Changing a minibinder against A-type ATP synthase subunit E

The target is A-type ATP synthase subunit E, from Archaea.

Target sequence: MALDSVKMEIDRSAEEAVKAVKAETDAEIARINADADAKIASIRERENKRLEESIARLSRQEISSTELESKKIVLVEKKEILEEAFAATLADLESAPKEKKLAQYKKMVQAAKQAIDKPKAYMSPADSFKAADLDVSEIVKDERITGGLILESEDGSVQVDMQYKTILKTVWDREMKSLSDTLFG

Starting binder: SSLERYLDALLDYLTELLKEAEKNGDTEAMRRIMRQAMKTLVIRAIVNGESSSDAAAIIRRRR

Structure prediction before any mutation:
């Protein structure tokens, strides 16, 4: 009976943690969707205006065979777009509201716990989270970190790098082919 | 998970919008969509624990 009661409490605690993570994650989806919806609406309005301008241009200029030269110019701009998107994305992540950062940092810690039992967290001085908030053994402020966490085992033998710039670079390198195919295909 | 599926669906939608913007030569739209797509990719990586797999590849052993 005492063992069953402890197991029930552990199971309930795990269910509560999953619900909390799911709730925070659902809130993040809603924020992402709202931002995407606003940009989609702006894009649709601009696409309609561009169609009208394109029709007027076509009826006035009768141009279609020189589209190849304009694509060369767009290629240069696509490289610029990728570079600007990287920098802007990193800035967005680093300047995100405290609540979004907290939810992400909790996920980072949970991911690191697959390799580290009781992680110590290195964190930007600009972030104000406490060890209890993140479920880590200790927080060490590190001026070289601009966002995200570096998680380290107690004996220092294992590090898991979860900095925003590291994650973004990994995503960039891994997904660049897919993104490039979308832009250049 | 349901969050993972939501993020995948959002990425699919952003990719379609990016294709439409590219066809129209609308570079301003492409910039905005790409920024959102990259941010969504990072959030997906964090949510899925993909960073733990990549971060495990960055694990440094000290002697």
């Amino acid at each position: 009976m005492a063992l069953d009661s402890v197991k029930m409490e552990i199971d309930r605690s795990a269910e509560e943690a999953v619900k909390a993570v799911k709730a925070e994650t659902d809130a993040e989806i809603a924020r992402i969707n709202a931002d995407a919806d606003a940009k989609i609406a702006s894009i649709r309005e601009r696409e309609n205006k561009r169609l009208e301008e394109s029709i007027a241009r076509l009826s006035r200029q009768e141009i279609s065979s020189t589209e190849l030269e304009s694509k060369k110019i767009v290629l240069v701009e696509k490289k610029e777009i990728l570079e600007e998107a990287f920098a802007a994305t990193l800035a967005d992540l680093e300047s995100a509201p405290k609540e979004k950062k907290l939810a992400q940092y909790k996920k980072m810690v949970q991911a690191a716990k697959q390799a580290i039992d009781k992680p110590k967290a290195y964190m930007s001085p600009a972030d104000s989270f406490k060890a209890a908030d993140l479920d880590v053994s200790e927080i060490v402020k590190d001026e070289r970190i601009t966002g995200g966490l570096i998680l380290e085992s107690e004996d220092g033998s294992v590090q898991v790098d979860m900095q925003y710039k590291t994650i973004l670079k990994t995503v960039w390198d891994r997904e660049m082919k897919s993104l490039s195919d979308t832009l250049f295909g | 998970s349901s969050l993972e599926r939501y993020l995948d669906a959002l990425l699919d939608y952003l990719t379609e919008l990016l294709k439409e913007a590219e066809k129209n030569g609308d570079t301003e739209a492409m910039r905005r969509i790409m920024r959102q797509a990259m941010k969504t990719l990072v959030i997906r990586a964090i949510v899925n624990g993909e960073s733990s797999s990549d971060a495990a590849a960055i694990i440094r052993r000290r002697r």

All structures and binding outcomes here come from computer prediction, and none has been measured in an experiment.

Trial 1. Changing alanine 55 to tyrosine, in the binder's third helix, ranks higher than the starting design. Alanine had no lasting contact, whereas tyrosine lies against the target's Thr170, Val171 and Arg174, with a hydrogen bond to Glu175 and a backbone hydrogen bond to Thr170. A large ring with a polar tip plausibly suits this mixed surface. The binder repositions, bringing its Val42 against target Val171 and breaking the salt bridge from its Glu50 to target Arg174. This design becomes the incumbent, the best so far, on which the next change is made.

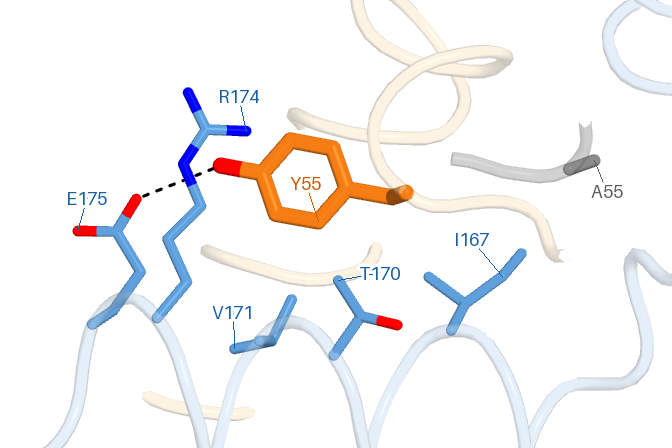
Alanine 55 to tyrosine near target Thr170, Val171, Arg174 and Glu175, with the old side chain gray, the new one orange and target residues blue. Here and below, any dashes link polar atoms that lie close in one sampled model; some don't hold up in repeat predictions, and the text doesn't count them.

Trial 2. Arginine 60 to phenylalanine, in the binder's tail, brings a predicted loss. Both side chains only graze the target's Ser157 and Val158. The cost may arise elsewhere: the binder moves, its Val42 and Tyr55 leave target Val171, and Tyr55 loses its hydrogen bond to target Glu175. The incumbent stays.

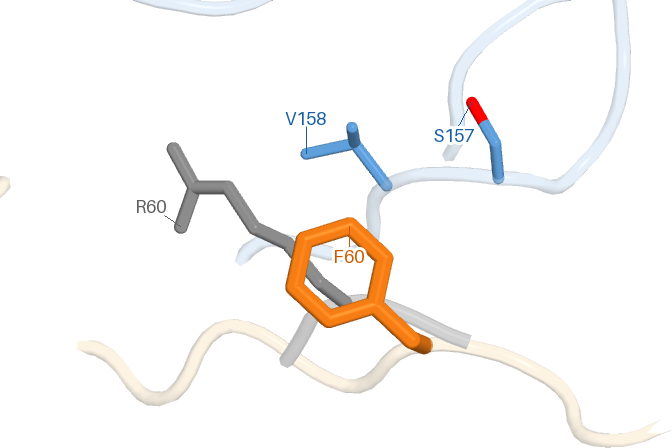
Arginine 60 to phenylalanine beside target Ser157 and Val158.

Trial 3. Methionine 34 to leucine, in the second helix, leaves computed binding about level. Methionine meets the target's Leu82 and Ala85, while the shorter leucine reaches only Leu82. The binder's Val42 also slips off target Val171, and its Tyr55 stops bonding to Glu175. Leucine preserves the hydrophobic character, which may be enough to break even, but it is not adopted.

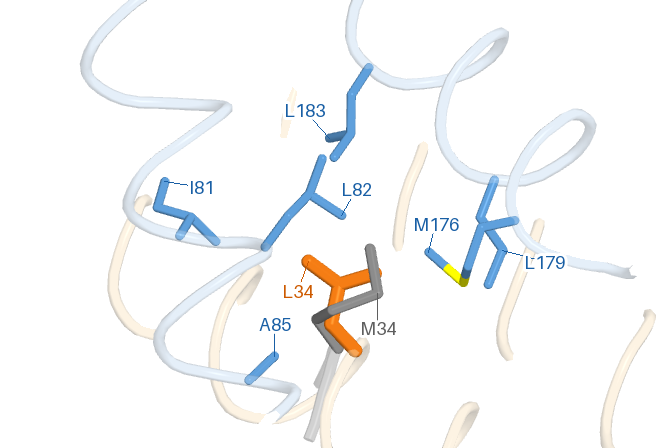
Methionine 34 to leucine among target Leu82, Ala85 and Leu179.

Trial 4. With aspartate 54 to glutamate, in the third helix, the ranking hardly moves. Aspartate skims the target's Thr170 and Arg174; the longer glutamate rests against Arg174, making a salt bridge and a backbone hydrogen bond. The loss of contact between binder Val42 and target Val171 may offset this, or the charge pair may be worth little. Asp54 remains.

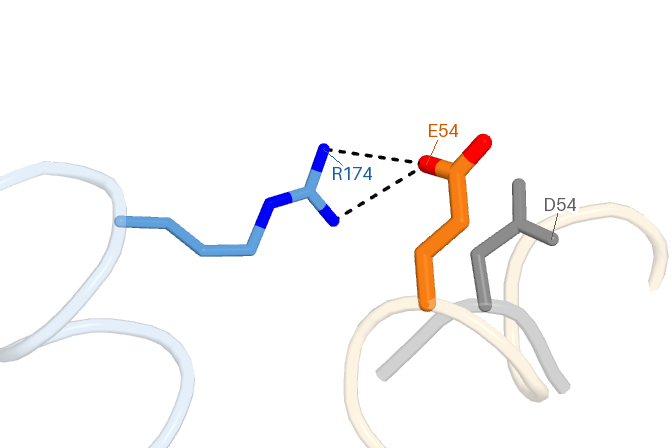
Aspartate 54 to glutamate next to target Arg174.

Trial 5. Leucine 3 to glutamate in the first helix, lysine 39 to tyrosine in the second and isoleucine 59 to glycine in the tail together give a predicted gain. Glu3 forms a salt bridge with the target's Lys107, where leucine had no regular partner. Tyr39 settles against target Thr89, Asp92 and Leu93, which lysine only brushed. Gly59 gives up a backbone-to-backbone hydrogen bond with target Gln159. As the binder resettles, its Leu18, Ile43 and Val47 meet target Thr182, Gln104 and Lys107 respectively, while its Val42 and Tyr55 leave Val171 and Tyr55 loses the backbone bond to Thr170. No single change can be credited, and all three enter the incumbent.

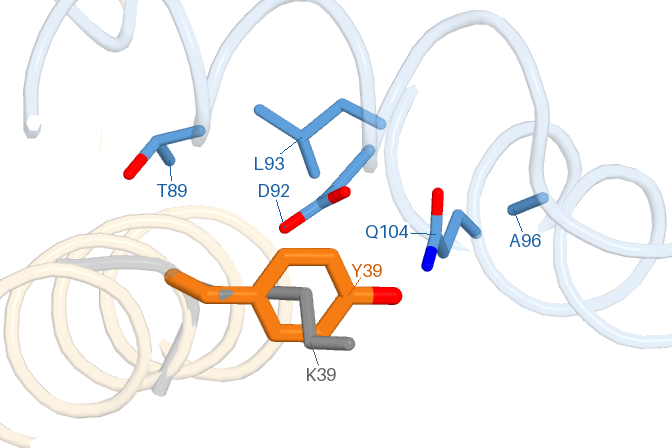
Lysine 39 to tyrosine by target Thr89, Asp92 and Leu93.

Trial 6. Serine 53 to glycine, in the third helix, makes no real difference to the ranking. Neither residue engages the target, and glycine's tendency to loosen helices carries no evident cost here. The incumbent keeps serine.

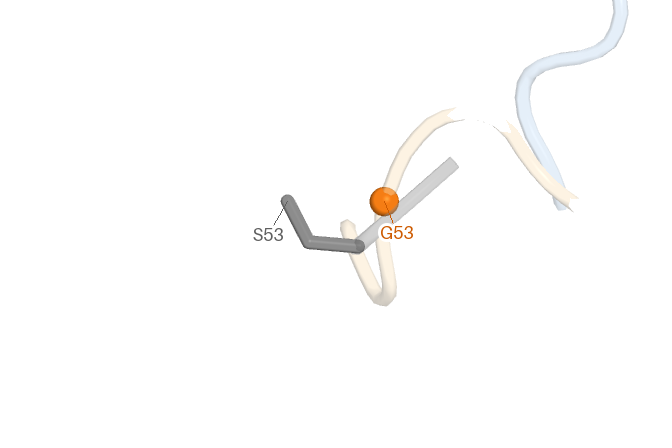
Serine 53 to glycine, with no target residue near enough to draw.

Trial 7. Glutamate 50 to glycine and aspartate 54 to asparagine in the third helix, with arginine 60 to glutamate in the tail, rank alongside the incumbent. Gly50 gives up a salt bridge to the target's Arg174, which the incumbent had regained, and only grazes Met162. In a shifted arrangement, Asn54 comes loosely near target Asp161, Met162, Thr166 and Thr170, while position 60 stays out of contact. The bridge seems dispensable, although compensation cannot be excluded. None of these changes is kept.

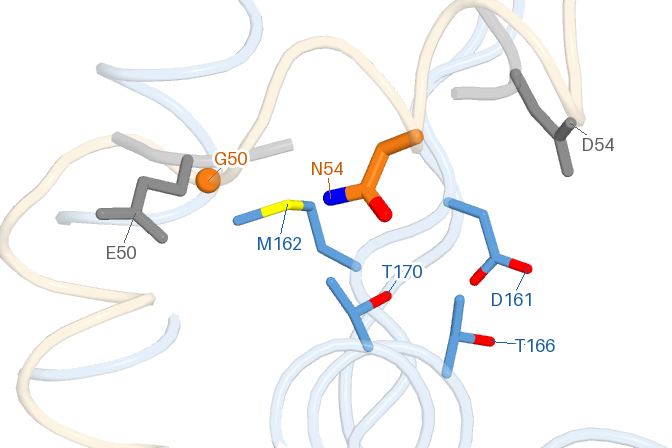
Aspartate 54 to asparagine and glutamate 50 to glycine near target Asp161, Met162, Thr166 and Thr170.

Trial 8. Computed binding holds steady when arginine 61 changes to histidine in the tail. Arginine's faint contacts with the target's Glu152, Asp155 and Gly156 disappear, and a shift takes binder Val47 off target Lys107. Merely hovering near acidic residues apparently earns the arginine little. The incumbent stands.

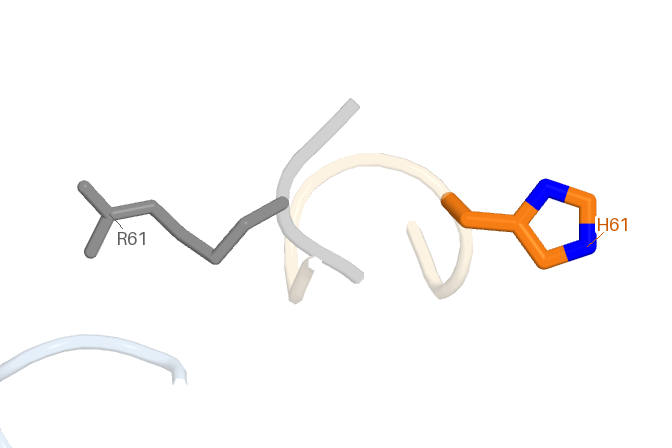
Arginine 61 to histidine, with no target residue within drawing range.

Trial 9. Leucine 41 to histidine, in the second helix, yields neither a predicted gain nor a loss. Histidine retains leucine's contacts with the target's Val171 and Glu175 but misses Leu179. The binder also moves, and its Arg44 loses a salt bridge to Glu175. This partly polar site seems able to accept a polar ring, but Leu41 stays.

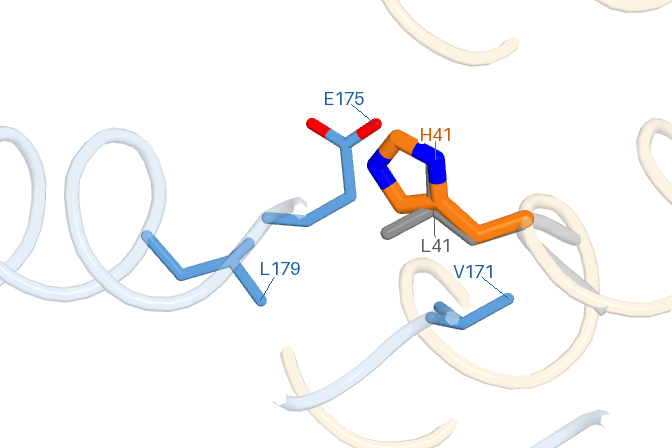
Leucine 41 to histidine facing target Val171, Glu175 and Leu179.

Trial 10. When methionine 34 changes to phenylalanine, in the second helix, computed binding goes up. Methionine by now touches the target's Leu82, Ala85, Leu179 and Leu183. Phenylalanine keeps these and adds Ile81 and Met176, so the broad ring probably fills this hydrophobic hollow between target helices more completely. The binder adjusts: its Met38 trades target Ala85 for Met176, its Met30 leaves Ile81, and its Arg35 loses a backbone hydrogen bond to Thr89. Phe34 joins the incumbent.

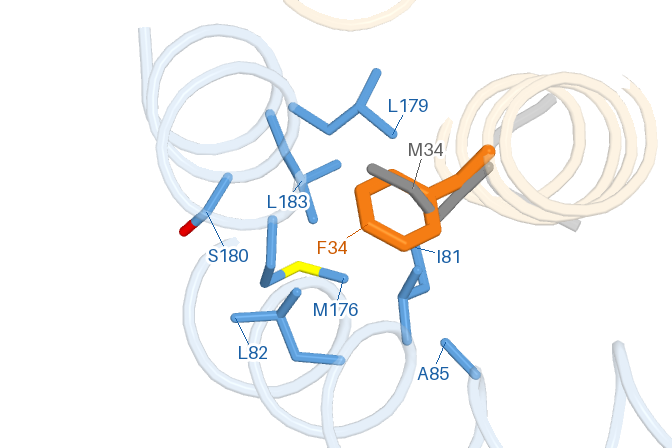
Methionine 34 to phenylalanine amid target Ile81, Leu82, Ala85, Met176, Leu179 and Leu183.

Trial 11. Phenylalanine 34 to leucine, at the same site, ranks lower. Leucine reaches the target's Ile81, Leu82, Ala85 and Leu179, but not Met176 or Leu183. Binder Met38 also loses target Met176, though binder Thr27 picks up Ile81. Since leucine only matched methionine in trial 3, the hollow appears to accept either while favoring the larger ring. Phe34 is retained.

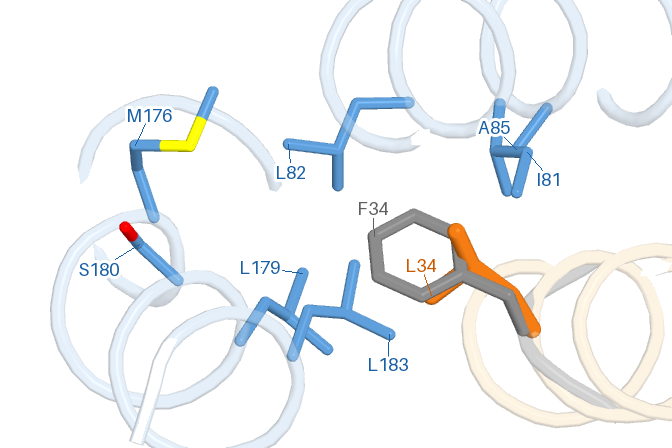
Phenylalanine 34 to leucine among target Ile81, Leu82, Ala85, Met176, Leu179 and Leu183.

Trial 12. Glutamate 22 to threonine in the first helix, with methionine 38 to leucine and leucine 41 to histidine in the second, leaves the ranking essentially unchanged. Thr22 loses glutamate's salt bridge to the target's Lys78 and its contact with Gly185. Leu38 still meets target Thr89 and Trp172, exchanging Met176 and Leu179 for Ala85 and Leu168. His41, like leucine, lies against target Val171 and Glu175. These effects may be small or may cancel, and the set is not carried forward.

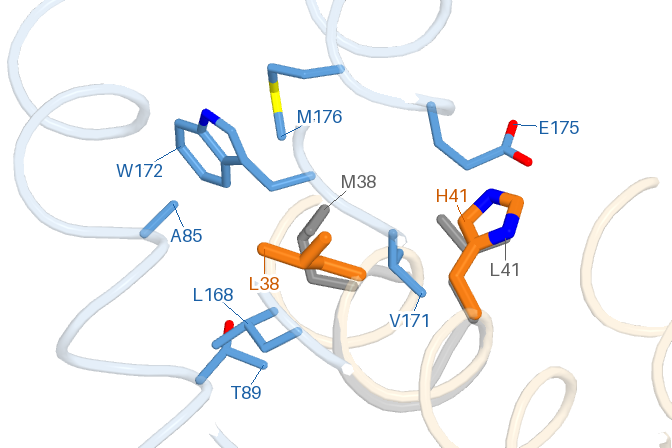
Methionine 38 to leucine and leucine 41 to histidine near target Ala85, Thr89, Leu168, Val171, Trp172 and Glu175.

Trial 13. Valine 42 to leucine, in the second helix, produces a large predicted loss. Both residues touch the target's Leu93 and Leu168, but leucine meets Ile167 in place of Val171. Nearby, binder Phe34, Tyr39 and Ile46 lose target Ala85, Asp92 and Tyr164 respectively. New contacts from binder Leu18 to target Leu183, and from binder Ile46 and Val47 to target Lys107, do not make up for it. The site is probably too snug for the longer side chain, which unsettles its neighbors. Val42 stays.

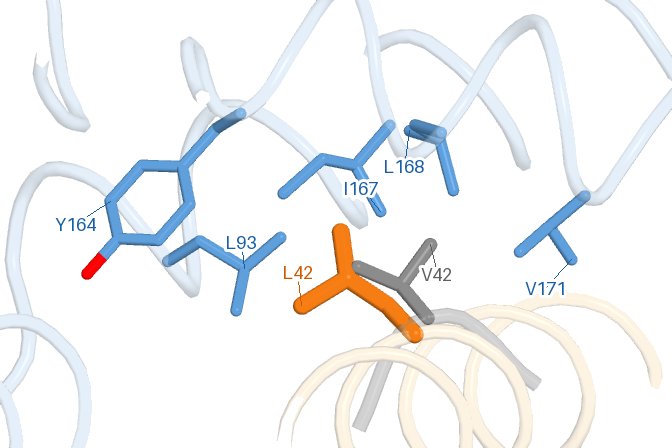
Valine 42 to leucine by target Leu93, Ile167, Leu168 and Val171.

Trial 14. Alanine 56 to serine, in the third helix, ties with the incumbent. Alanine is in marginal contact with the target's Gln159 and Val160, and serine is equally marginal at Ser157 and Val158. The added hydroxyl finds no steady hydrogen bond, and the change is dropped.

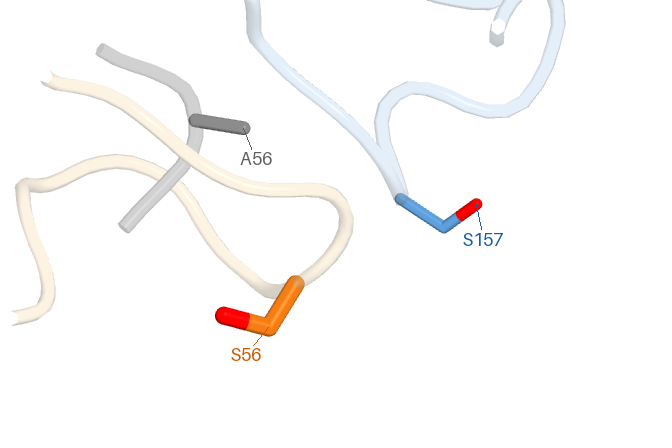
Alanine 56 to serine near target Ser157.

Trial 15. Computed binding goes down with arginine 31 to glutamine, in the second helix. Arginine forms salt bridges with the target's Glu77 and Glu84 while resting on Ile81. Glutamine keeps Ile81 but offers only a hydrogen bond to Glu84, suggesting that this acidic patch favors a positive charge. Binder Phe34 also loses target Ile81 and Leu183, even as binder Leu18 and Glu22 gain Leu183 and binder Thr27 gains Ile81. The incumbent keeps Arg31.

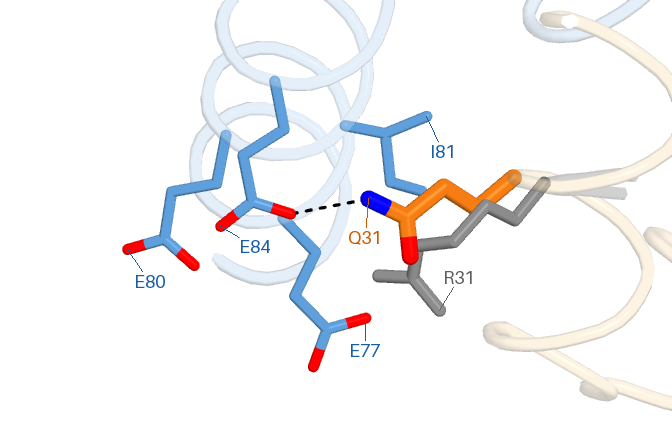
Arginine 31 to glutamine opposite target Glu77, Ile81 and Glu84.

Trial 16. Leucine 18 to methionine and glutamate 22 to threonine in the first helix, plus arginine 60 to histidine in the tail, rank lower. Position 18 moves from the target's Thr182 to Leu183, Thr22 again forfeits target Lys78 and Gly185, and His60 loses a faint touch on target Gln159. Binder Lys19 and Met38 also come away from target Thr182 and Met176 respectively. Because Thr22 was tolerated in trial 12, the missing salt bridge is not clearly the cause. All three changes are discarded.

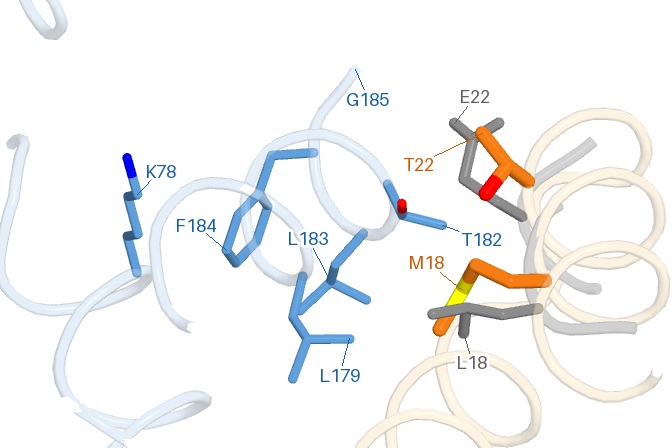
Glutamate 22 to threonine and leucine 18 to methionine near target Lys78, Thr182, Leu183 and Gly185.

Trial 17. Glutamate 3 to asparagine, in the first helix, sends computed binding sharply down. The salt bridge to the target's Lys107 vanishes, and the shorter, neutral asparagine finds no replacement. Binder Lys19 also leaves target Thr182, while binder Glu22 nestles against target Lys78. The charge pair at position 3 therefore seems important, and may have contributed to the gain in trial 5. Glu3 remains.

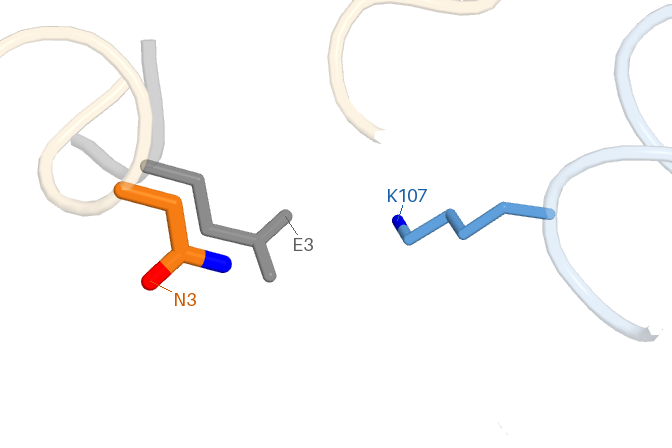
Glutamate 3 to asparagine near target Lys107.

Trial 18. Threonine 27 to phenylalanine, in the second helix, ranks about the same. Both side chains rest on the target's Val74 and Glu77. The ring finds no new partners, probably because this spot lies at the rim of the interface. The incumbent is unchanged.

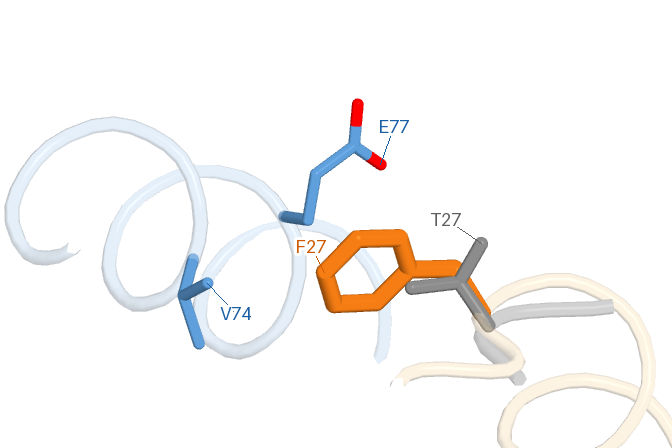
Threonine 27 to phenylalanine against target Val74 and Glu77.

The best design overall is the one from trial 10, which carries Glu3, Phe34, Tyr39, Tyr55 and Gly59. It ranks far higher than the start, and its interface is predicted with confidence.

Final binder: SSEERYLDALLDYLTELLKEAEKNGDTEAMRRIFRQAMYTLVIRAIVNGESSSDYAAIGRRRR

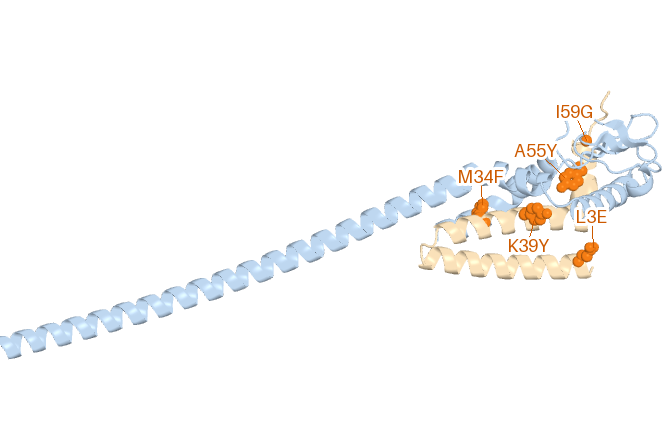
The whole final complex, with the target pale blue, the binder pale orange and side chains that differ from the start shown as orange spheres.

For this target, the predictions favor a binder whose second helix carries the interface with carefully sized hydrophobic side chains. Binder position 34 does best with an aromatic ring in the hollow lined by target Ile81, Leu82, Ala85, Met176, Leu179 and Leu183. Position 42 favors compact valine against target Leu93, Leu168 and Val171. Binder Met38, Leu41 and Ile46 extend this surface, and positions 38 and 41 appear to allow some variation.

Around that core, the predictions favor an acidic residue at binder position 3 for target Lys107, and a basic one at 31 for target Glu77 and Glu84. Tyrosine is preferred to alanine at 55, where it ends up against target Met162 and Ile167 rather than its first partners. Tyr39 covers target Asp92 and Leu93, but was never tested alone.

The changes to avoid, by these predictions, are leucine at 42, a smaller side chain in place of Phe34, removal of the charge at 3 or 31, and phenylalanine at 60. Extra bulk at 27, an added salt bridge at 54 and the changes tried at 53, 56 and 61 bring no predicted benefit.